Interviewer: The target is a fragment of microtubule-actin cross-linking factor 1, with this sequence: GPGGHMANFDFDVWRKKYMRWMNHKKSRVMDFFRRIDKDQDGKITRQEFIDGILASKFPTTKLEMTAVADIFDRDGDGYIDYYEFVAALHP

The starting binder is a nanobody: EVQLVESGGGLVQTGDSLRLSCAASGSTEPFLLMAWFRQAPGKQRELVARVFRAGTTVYADFAKVRFTISRDTAKQTVYLQMSSLRPEDTAVYYCAVLHNFRYYWGQGTQVTVSS

Predicted structure:
């Protein structure tokens, strides 16, 4: 059947793993996404966001990245507000 | 607690149409996103379509022509209108919502499309 605990994605769990990993690598999340954001408007494409984190080798899955992208693509236009994402990492 | 109840699945013939419904409860605010996923035997769960609170819809490539997602915000209900059904659409279809940084899933409704 569907579900079990792994069917329900929980961002709070994911963000803690991500921040621990970024701190270990001594990498600043804001700087990473600013490098991708060519027009510096605080937004990058959904694909750039997903590909960027997967390329950084953080151990996560495409399904988890889809859930994270859905959270931060707030108006559904295919862009991620990475300022909002970074703020959510430090609640 | 968010609860999702799918309905509308069943056995149909190739070429038929079918409308799935999913009633969501557990939030006083409209969900940011409501979606349909599907899972065929032996395959991974895959997105079919999503609809955001703002009304924007996003479809998987296979669904763009034949399926339509919509939502009724007052009823907190999402629908999937499926047309020109094919045997490869056979799957359990799951309703999902995004609420408070969490994805929640329904129990699923079986759609079986015979030749």
């Amino acid at each position: 059947g569907p579900g079990g605990h792994m069917a329900n994605f929980d961002f709070d769990v994911w963000r803690k793993k991500y921040m621990r990993w970024m701190n270990h690598k001594k990498s600043r999340v804001m700087d990473f996404f600013r490098r991708i954001d060519k027009d510096q408007d605080g937004k990058i494409t959904r694909q750039e966001f997903i590909d960027g984190i997967l390329a950084s080798k953080f151990p996560t899955t495409k399904l988890e990245m889809t859930a994270v992208a859905d959270i931060f693509d707030r108006d559904g236009d295919g862009y991620i507000d990475y300022y909002e994402f970074v703020a959510a990492l430090h609640p | 607690e968010v609860q999702l109840v799918e309905s509308g699945g069943g056995l149909v013939q190739t070429g038929d149409s079918l409308r799935l419904s999913c009633a969501a409860s557990g939030s006083t605010e409209p969900f940011l996103l409501m979606a349909w996923f599907r899972q065929a035997p032996g395959k991974q769960r895959e997105l079919v379509a999503r609809v955001f609170r703002a009304g924007t819809t996003v479809y998987a490539d296979f669904a763009k022509v034949r399926f339509t997602i919509s939502r009724d915000t007052a009823k907190q209900t999402v629908y999937l209108q499926m047309s020109s059904l094919r045997p490869e659409d056979t799957a359990v279809y799951y309703c999902a919502v995004l609420h408070n940084f969490r994805y929640y899933w329904g129990q699923g409704t079986q759609v079986t499309v015979s030749s």

How does it sit?

Designer: All structures and binding effects here are a prediction model's presumably reasonable guesses, not measurements. Numbering is sequential along each chain, without an antibody scheme.

The nanobody lies against a target helix bearing Ala67, Asp70, Ile71 and Phe72, the following loop, and the N-terminal stretch. Its CDR1 and CDR3 cover the helix, and CDR3 also reaches target Asp10 and Phe11. CDR2 meets the loop at Asp75 and Gly76, while framework Trp105 rests on target Ala7. This design is our first baseline.

Interviewer: Take L32I with Y103F. In CDR1, Leu32 touches target Ile71 and Arg74; in CDR3, Tyr103 lies against target Ala67 and Asp70, hydrogen-bonding to the latter.

Designer: Predicted affinity decreases, and the variant has no reliable placement. Phenylalanine lacks the hydroxyl that can bond to a carboxylate, a plausible cost, though isoleucine's branching may contribute.

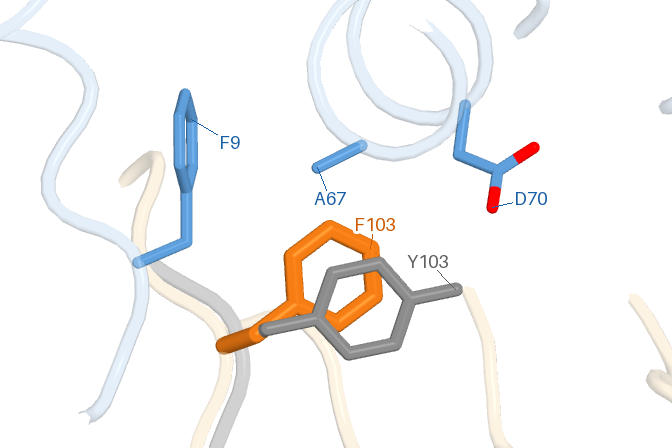
Y103F near target Phe9, Ala67 and Asp70, with the old side chain gray, the new one orange and target residues blue. Each close-up shows one of several predicted models, with close polar atoms joined by dashes; the text counts only contacts that most of the models share.

Interviewer: What about F52M and Y103L? Phe52, in CDR2, rests on target Gly76, and Tyr103 has that bond to Asp70.

Designer: This scores far below the baseline, with an uncertain binding mode. Leucine offers neither ring nor hydroxyl, which may matter, but methionine's share can't be separated out.

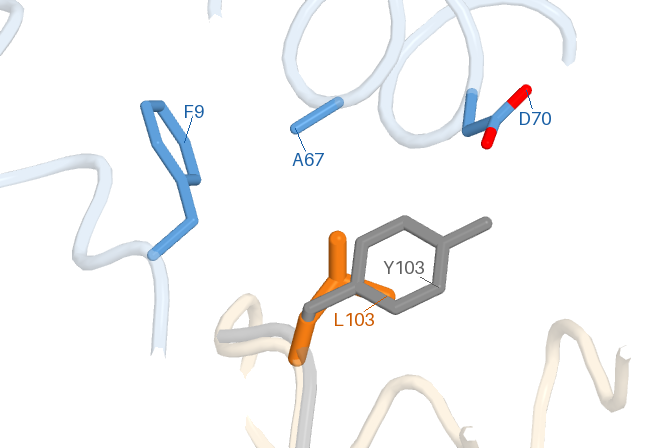
Y103L overlaid on the baseline pose, with target Phe9, Ala67 and Asp70.

Interviewer: Suppose L32I comes with T56R. Thr56, in CDR2, hydrogen-bonds to the backbone of target Asp75 and touches Gly76.

Designer: The calculation strongly disfavors the pair and settles on no convincing complex. Arginine might be too long for threonine's spot against the loop, or L32I might be responsible.

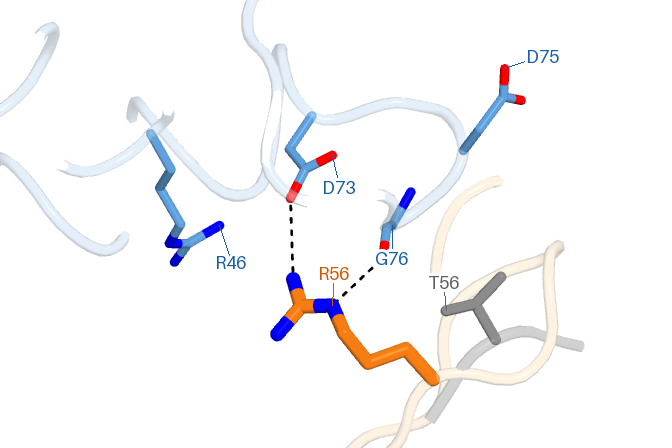
T56R with target Arg46, Asp73, Asp75 and Gly76.

Interviewer: And R50K with F101L? Arg50, in CDR2, forms a salt bridge with target Asp70 but sits near the like-charged Arg46. Phe101, in CDR3, has a backbone-to-backbone hydrogen bond with target Phe11 and touches Phe11, Ile71 and Phe72.

Designer: That is a better predicted binder and becomes the baseline. Lys50 keeps both the bridge and the unfriendly neighbor. Leu101 keeps everything except Phe72, and binder Trp105 gains target Met6. An aromatic ring at 101 seems dispensable, though these contacts don't reveal which mutation helps.

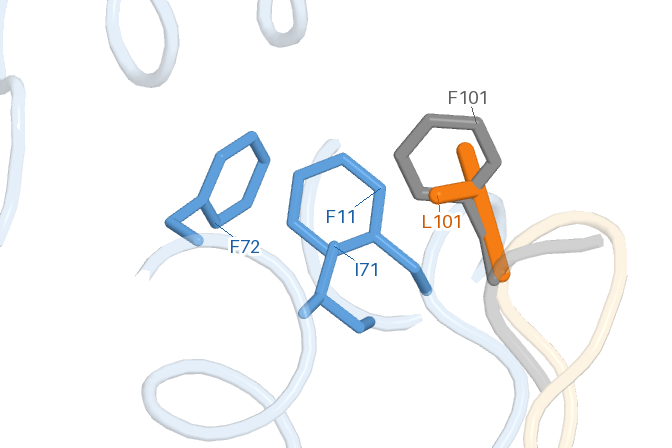
F101L with target Phe11, Ile71 and Phe72.

Interviewer: From there, what do K50S and L101I do? Lys50 pairs with target Asp70, and Leu101 holds target Phe11 and Ile71.

Designer: The variant scores below the baseline. It docks differently: Ser50 has no consistent partner, and Ile101 lands on target Tyr83 and Glu84. Losing the salt bridge, or branching close to the backbone at 101, could undermine the earlier arrangement.

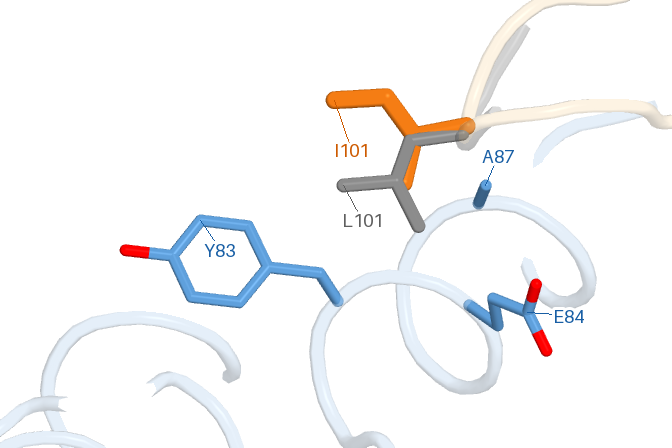
L101I with target Tyr83, Glu84 and Ala87, the old binder overlaid on the variant's pose.

Interviewer: Consider F52L and R53S in CDR2. Phe52 now lies on target Asp75 and Gly76, while Arg53 has no regular partner.

Designer: Predicted affinity increases greatly, so both are carried forward. The pose shifts, leaving Leu52 just grazing target Arg74, Asp75 and Gly76. Binder Leu32 and Thr56 let go of that loop, while Tyr103 gains packing on target Phe9 and Asp70, and Tyr104 on Asn8. My inference is that a less bulky CDR2 lets CDR3 settle more closely.

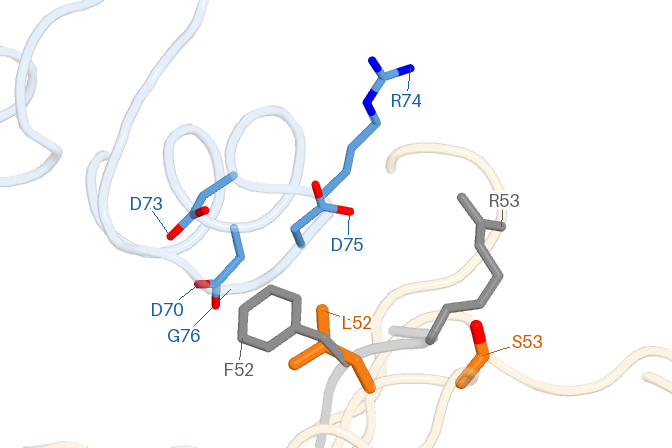
F52L and R53S with target Asp70 and the loop from Asp73 to Gly76.

Interviewer: How about L33R and L98Q? Leu33, in CDR1, touches target Asp70; Leu98, in CDR3, covers target Asp70 and Ile71.

Designer: It is a much poorer predicted binder, without a dependable pose. Arginine near an aspartate sounds attractive, but both mutations put polar groups where leucines probably provide close nonpolar packing.

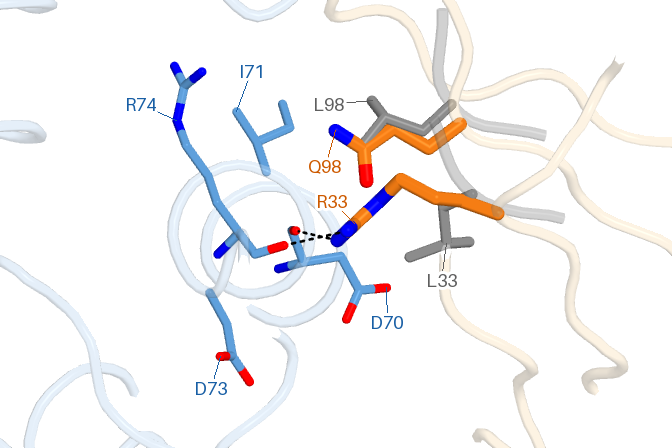
L98Q and L33R with target Asp70, Ile71, Asp73 and Arg74.

Interviewer: Then N100G with L101K, in CDR3? Asn100 makes no lasting target contact, and Leu101 has its backbone bond to target Phe11 and packing on Phe11 and Ile71.

Designer: The calculation favors this, making it the new baseline. Gly100 stays free of the target, and Lys101 preserves leucine's contacts, presumably through its hydrocarbon stem. Glycine may ease the loop's turn, but the unchanged contacts leave the gain unexplained.

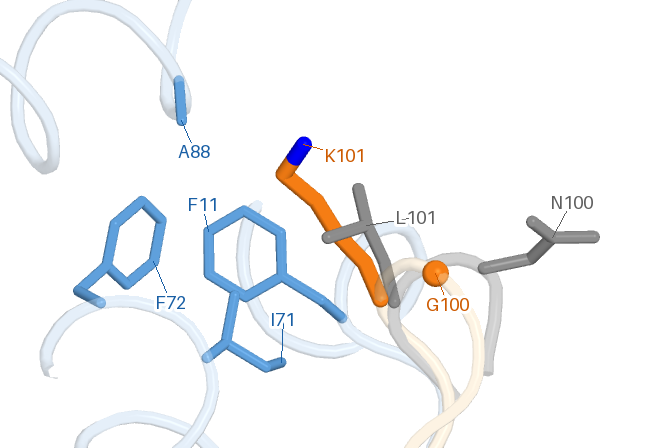
L101K and N100G with target Phe11, Ile71, Phe72 and Ala88.

Interviewer: What of R102K and Y103L? Arg102, in CDR3, rests on target Asp10 and forms a salt bridge with it. Tyr103 now bonds backbone to backbone with target Phe9, touches Phe9, Ala67 and Asp70, and hydrogen-bonds to Asp70.

Designer: Predicted affinity decreases sharply. Lys102 retains the bridge, but Leu103 only brushes Phe9 and Ala67, with both hydrogen bonds gone. The pose moves, and framework Phe37 leaves target Thr66. That points toward the missing tyrosine, without clearing R102K.

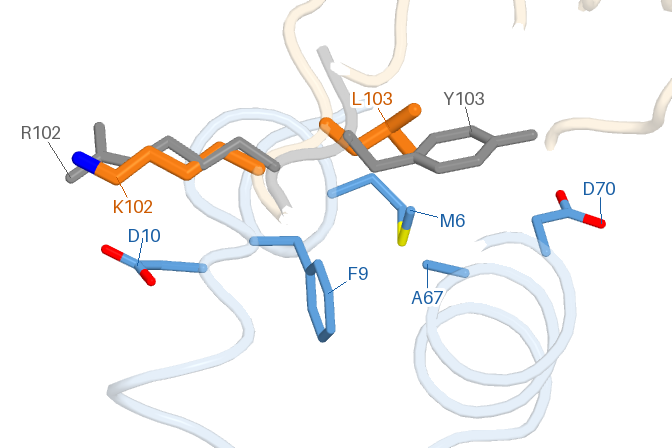
Y103L and R102K with target Met6, Phe9, Asp10, Ala67 and Asp70.

Interviewer: Try L52T and L98R. Leu52 leans on target Asp75, and Leu98 on target Asp70 and Ile71.

Designer: The pair scores far below the baseline, and its docking is unresolved. A long, charged arginine probably fits poorly against Ile71, although threonine at 52 could also cost something.

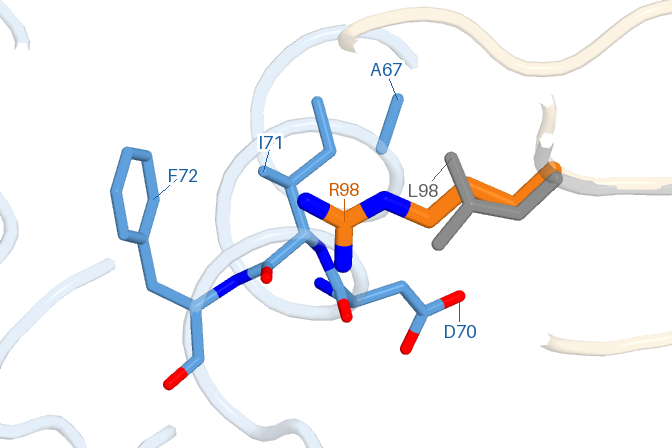
L98R overlaid on the baseline pose, with target Ala67, Asp70, Ile71 and Phe72.

Interviewer: And L33P with L98N, replacing both leucines that touch target Asp70?

Designer: This is heavily disfavored by the calculation, with no trustworthy pose. Proline removes a backbone hydrogen-bond donor and may distort the nanobody, while asparagine resembles leucine in size but is polar. Either could spoil the packing.

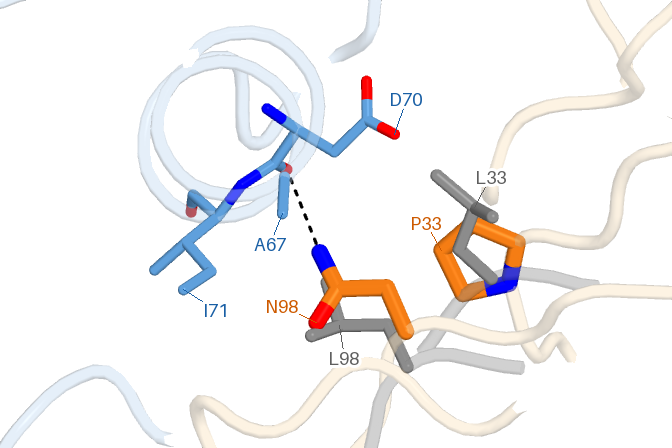
L98N and L33P with target Ala67, Asp70 and Ile71.

Interviewer: What happens with L33I and Y104H? Leu33 contacts target Asp70, and Tyr104, in CDR3, lies against target Asn8.

Designer: The result is a far poorer predicted binder whose position is uncertain. Isoleucine is as nonpolar as leucine, so shape may matter at 33; alternatively, histidine's smaller ring may cover Asn8 less well.

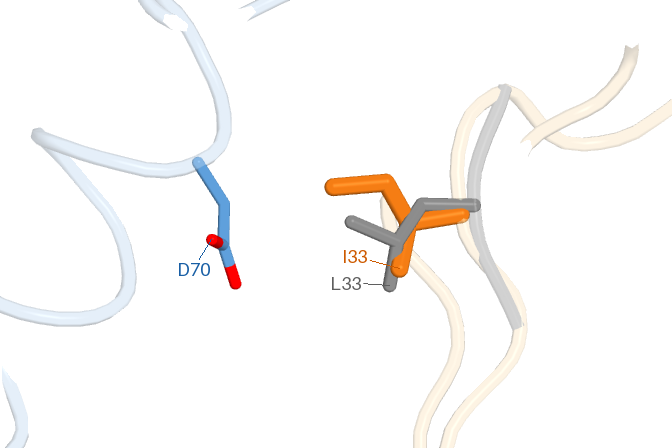
L33I overlaid on the baseline pose, with target Asp70.

Interviewer: Take L33F and K101M. Leu33 sits on target Asp70, while Lys101 holds target Phe11 and Ile71.

Designer: There is a large decrease in predicted affinity. Phe33 still touches Asp70, and Met101 keeps lysine's contacts and adds target Phe72. However, binder Leu98 loses Asp70 and binder Phe37 loses Thr66. Perhaps the bulkier ring at 33 nudges these residues off the helix.

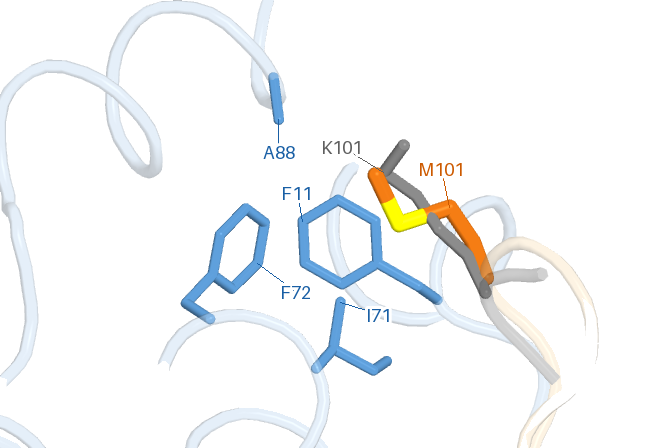
K101M with target Phe11, Ile71, Phe72 and Ala88.

Interviewer: What if those same residues, facing target Asp70 and the Phe11–Ile71 patch, take L33P and K101Y?

Designer: The variant scores far lower than the baseline and yields no credible complex. Proline is again a suspect. Tyrosine might crowd the patch, but the starting phenylalanine fits there, so a ring alone is a weak explanation.

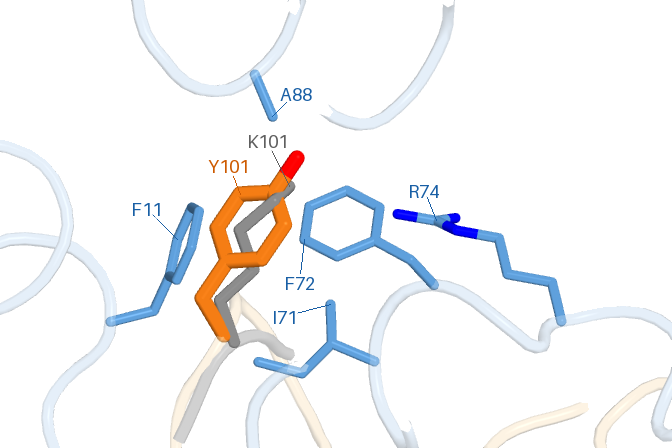
K101Y with target Phe11, Ile71, Phe72, Arg74 and Ala88.

Interviewer: How do L98F and K101V fare? Both old residues touch target Ile71, with Leu98 also on Asp70 and Lys101 on Phe11.

Designer: The calculation strongly disfavors them and cannot place the binder reliably. Phenylalanine may overfill the space at 98. Valine, like isoleucine, branches next to the backbone, which might hinder the bond to Phe11.

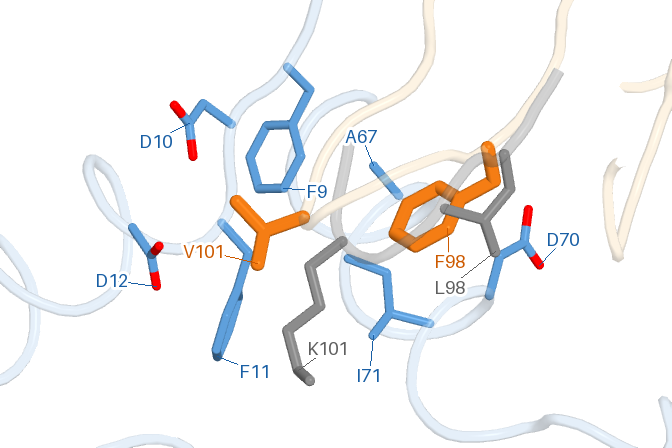
K101V and L98F overlaid on the baseline pose, with target Phe11, Asp70, Ile71 and neighbors.

Interviewer: And R102G with Y104N? Arg102 pairs with target Asp10, and Tyr104 covers target Asn8.

Designer: Predicted affinity decreases steeply, and no clear pose emerges. Glycine cannot form the salt bridge and asparagine offers less surface, so the hold on the target's N-terminal stretch probably suffers.

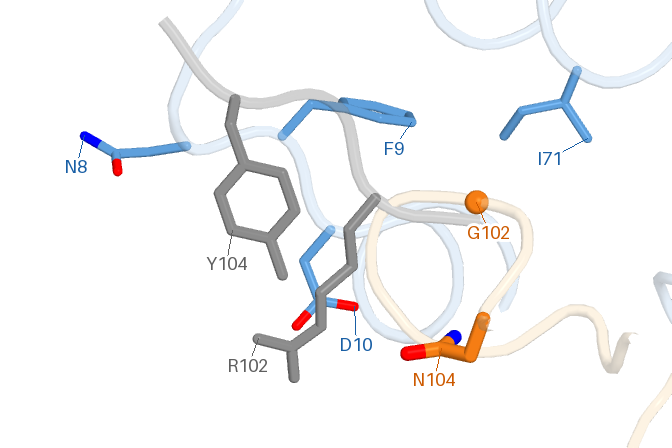
R102G and Y104N with target Asn8, Phe9, Asp10 and Ile71.

Interviewer: Consider L33S and L52I, where the leucines touch target Asp70 and Asp75, respectively.

Designer: That scores well below the baseline, a large drop. Ile52 still meets Asp75, whereas Ser33 has no persistent contact. Serine seems too short to replace leucine's packing, though the isoleucine's effect isn't isolated.

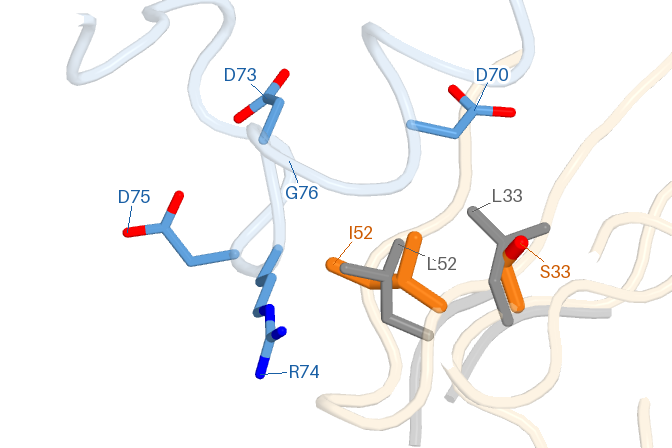
L52I and L33S with target Asp70 and the loop from Asp73 to Gly76.

Interviewer: What about L33Y and Y103W? Both old residues touch target Asp70, and Tyr103 also bonds to it and engages target Phe9 and Ala67.

Designer: It is a much poorer predicted binder, with its orientation in doubt. Both replacements are larger and may crowd the helix, and tryptophan lacks tyrosine's hydroxyl.

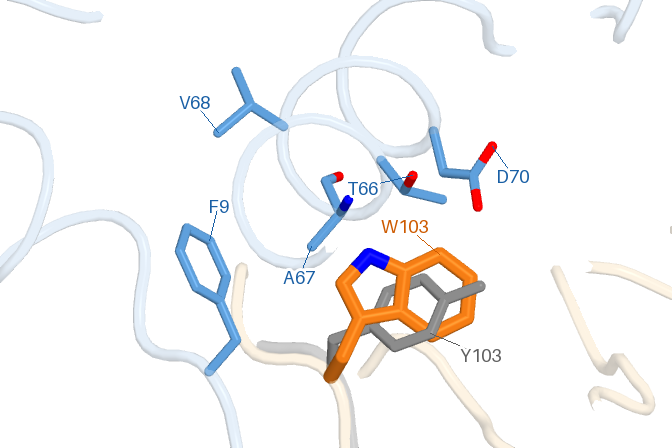
Y103W overlaid on the baseline pose, with target Phe9, Thr66, Ala67, Val68 and Asp70.

Interviewer: And K50R with K101L, restoring earlier residues? Lys50 bridges to target Asp70 near Arg46, and Lys101 holds target Phe11 and Ile71.

Designer: Predicted affinity decreases. Arg50 has the same charged neighbors, and Leu101 keeps its bond and packing with Phe11 but misses Ile71. That loss may contribute, yet leucine reaches Ile71 in earlier variants, so the surrounding residues probably matter too.

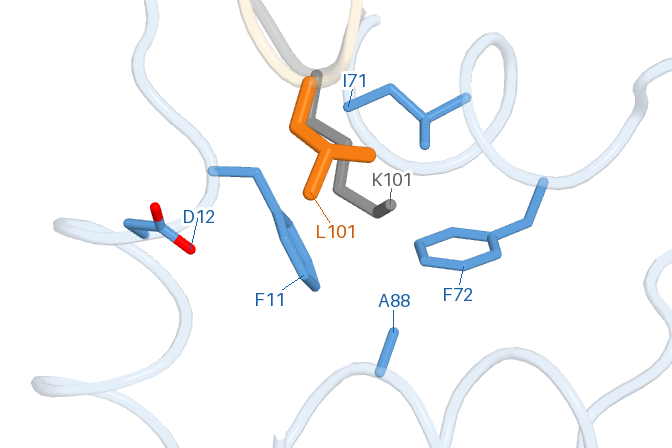
K101L with target Phe11, Asp12, Ile71, Phe72 and Ala88.

Interviewer: Which design comes out best overall?

Designer: The one carrying R50K, F52L, R53S, N100G and F101K. It is a far better predicted binder than the start, with a confidently modelled interface: EVQLVESGGGLVQTGDSLRLSCAASGSTEPFLLMAWFRQAPGKQRELVAKVLSAGTTVYADFAKVRFTISRDTAKQTVYLQMSSLRPEDTAVYYCAVLHGKRYYWGQGTQVTVSS

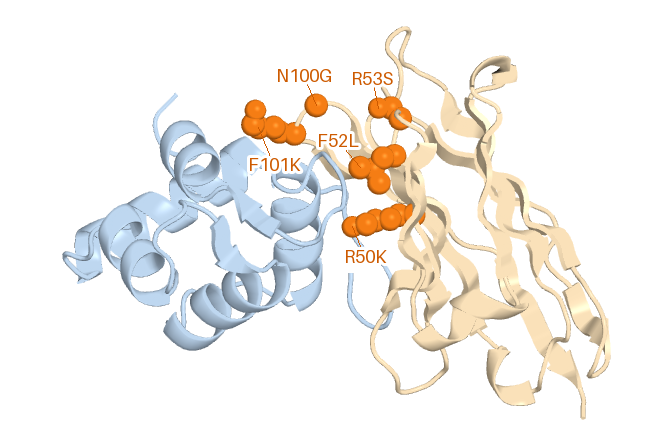
The final complex, with the target pale blue, the binder pale orange and side chains that differ from the start as orange spheres.

Interviewer: So what does this target want from a binder?

Designer: The predictions favor surrounding target Asp70 with complementary groups: a salt bridge from binder Lys50, a hydrogen bond from Tyr103, and packing from Leu33 and Leu98, the latter also covering target Ile71.

They also favor CDR3 running along the target's N-terminal stretch, with backbone bonds from Lys101 to Phe11 and from Tyr103 to Phe9. Position 101 suits a side chain that can reach Phe11 and Ile71, with lysine in the best design. A positive charge at 102 meets target Asp10, and the ring of Tyr104 covers Asn8. In the framework, Phe37, Arg45 and Trp105 close around target Leu63, with further contacts to Thr66 and Met6. Beside the Asp75 loop, the smaller pair Leu52 and Ser53 is preferred.

Since mutations come in pairs, individual preferences remain inferences. Still, the predictions argue against replacing Leu33 or Tyr103, putting polar or bulky residues at 98, branching near the backbone at 101, removing the charges at 50 and 102, and shrinking Tyr104.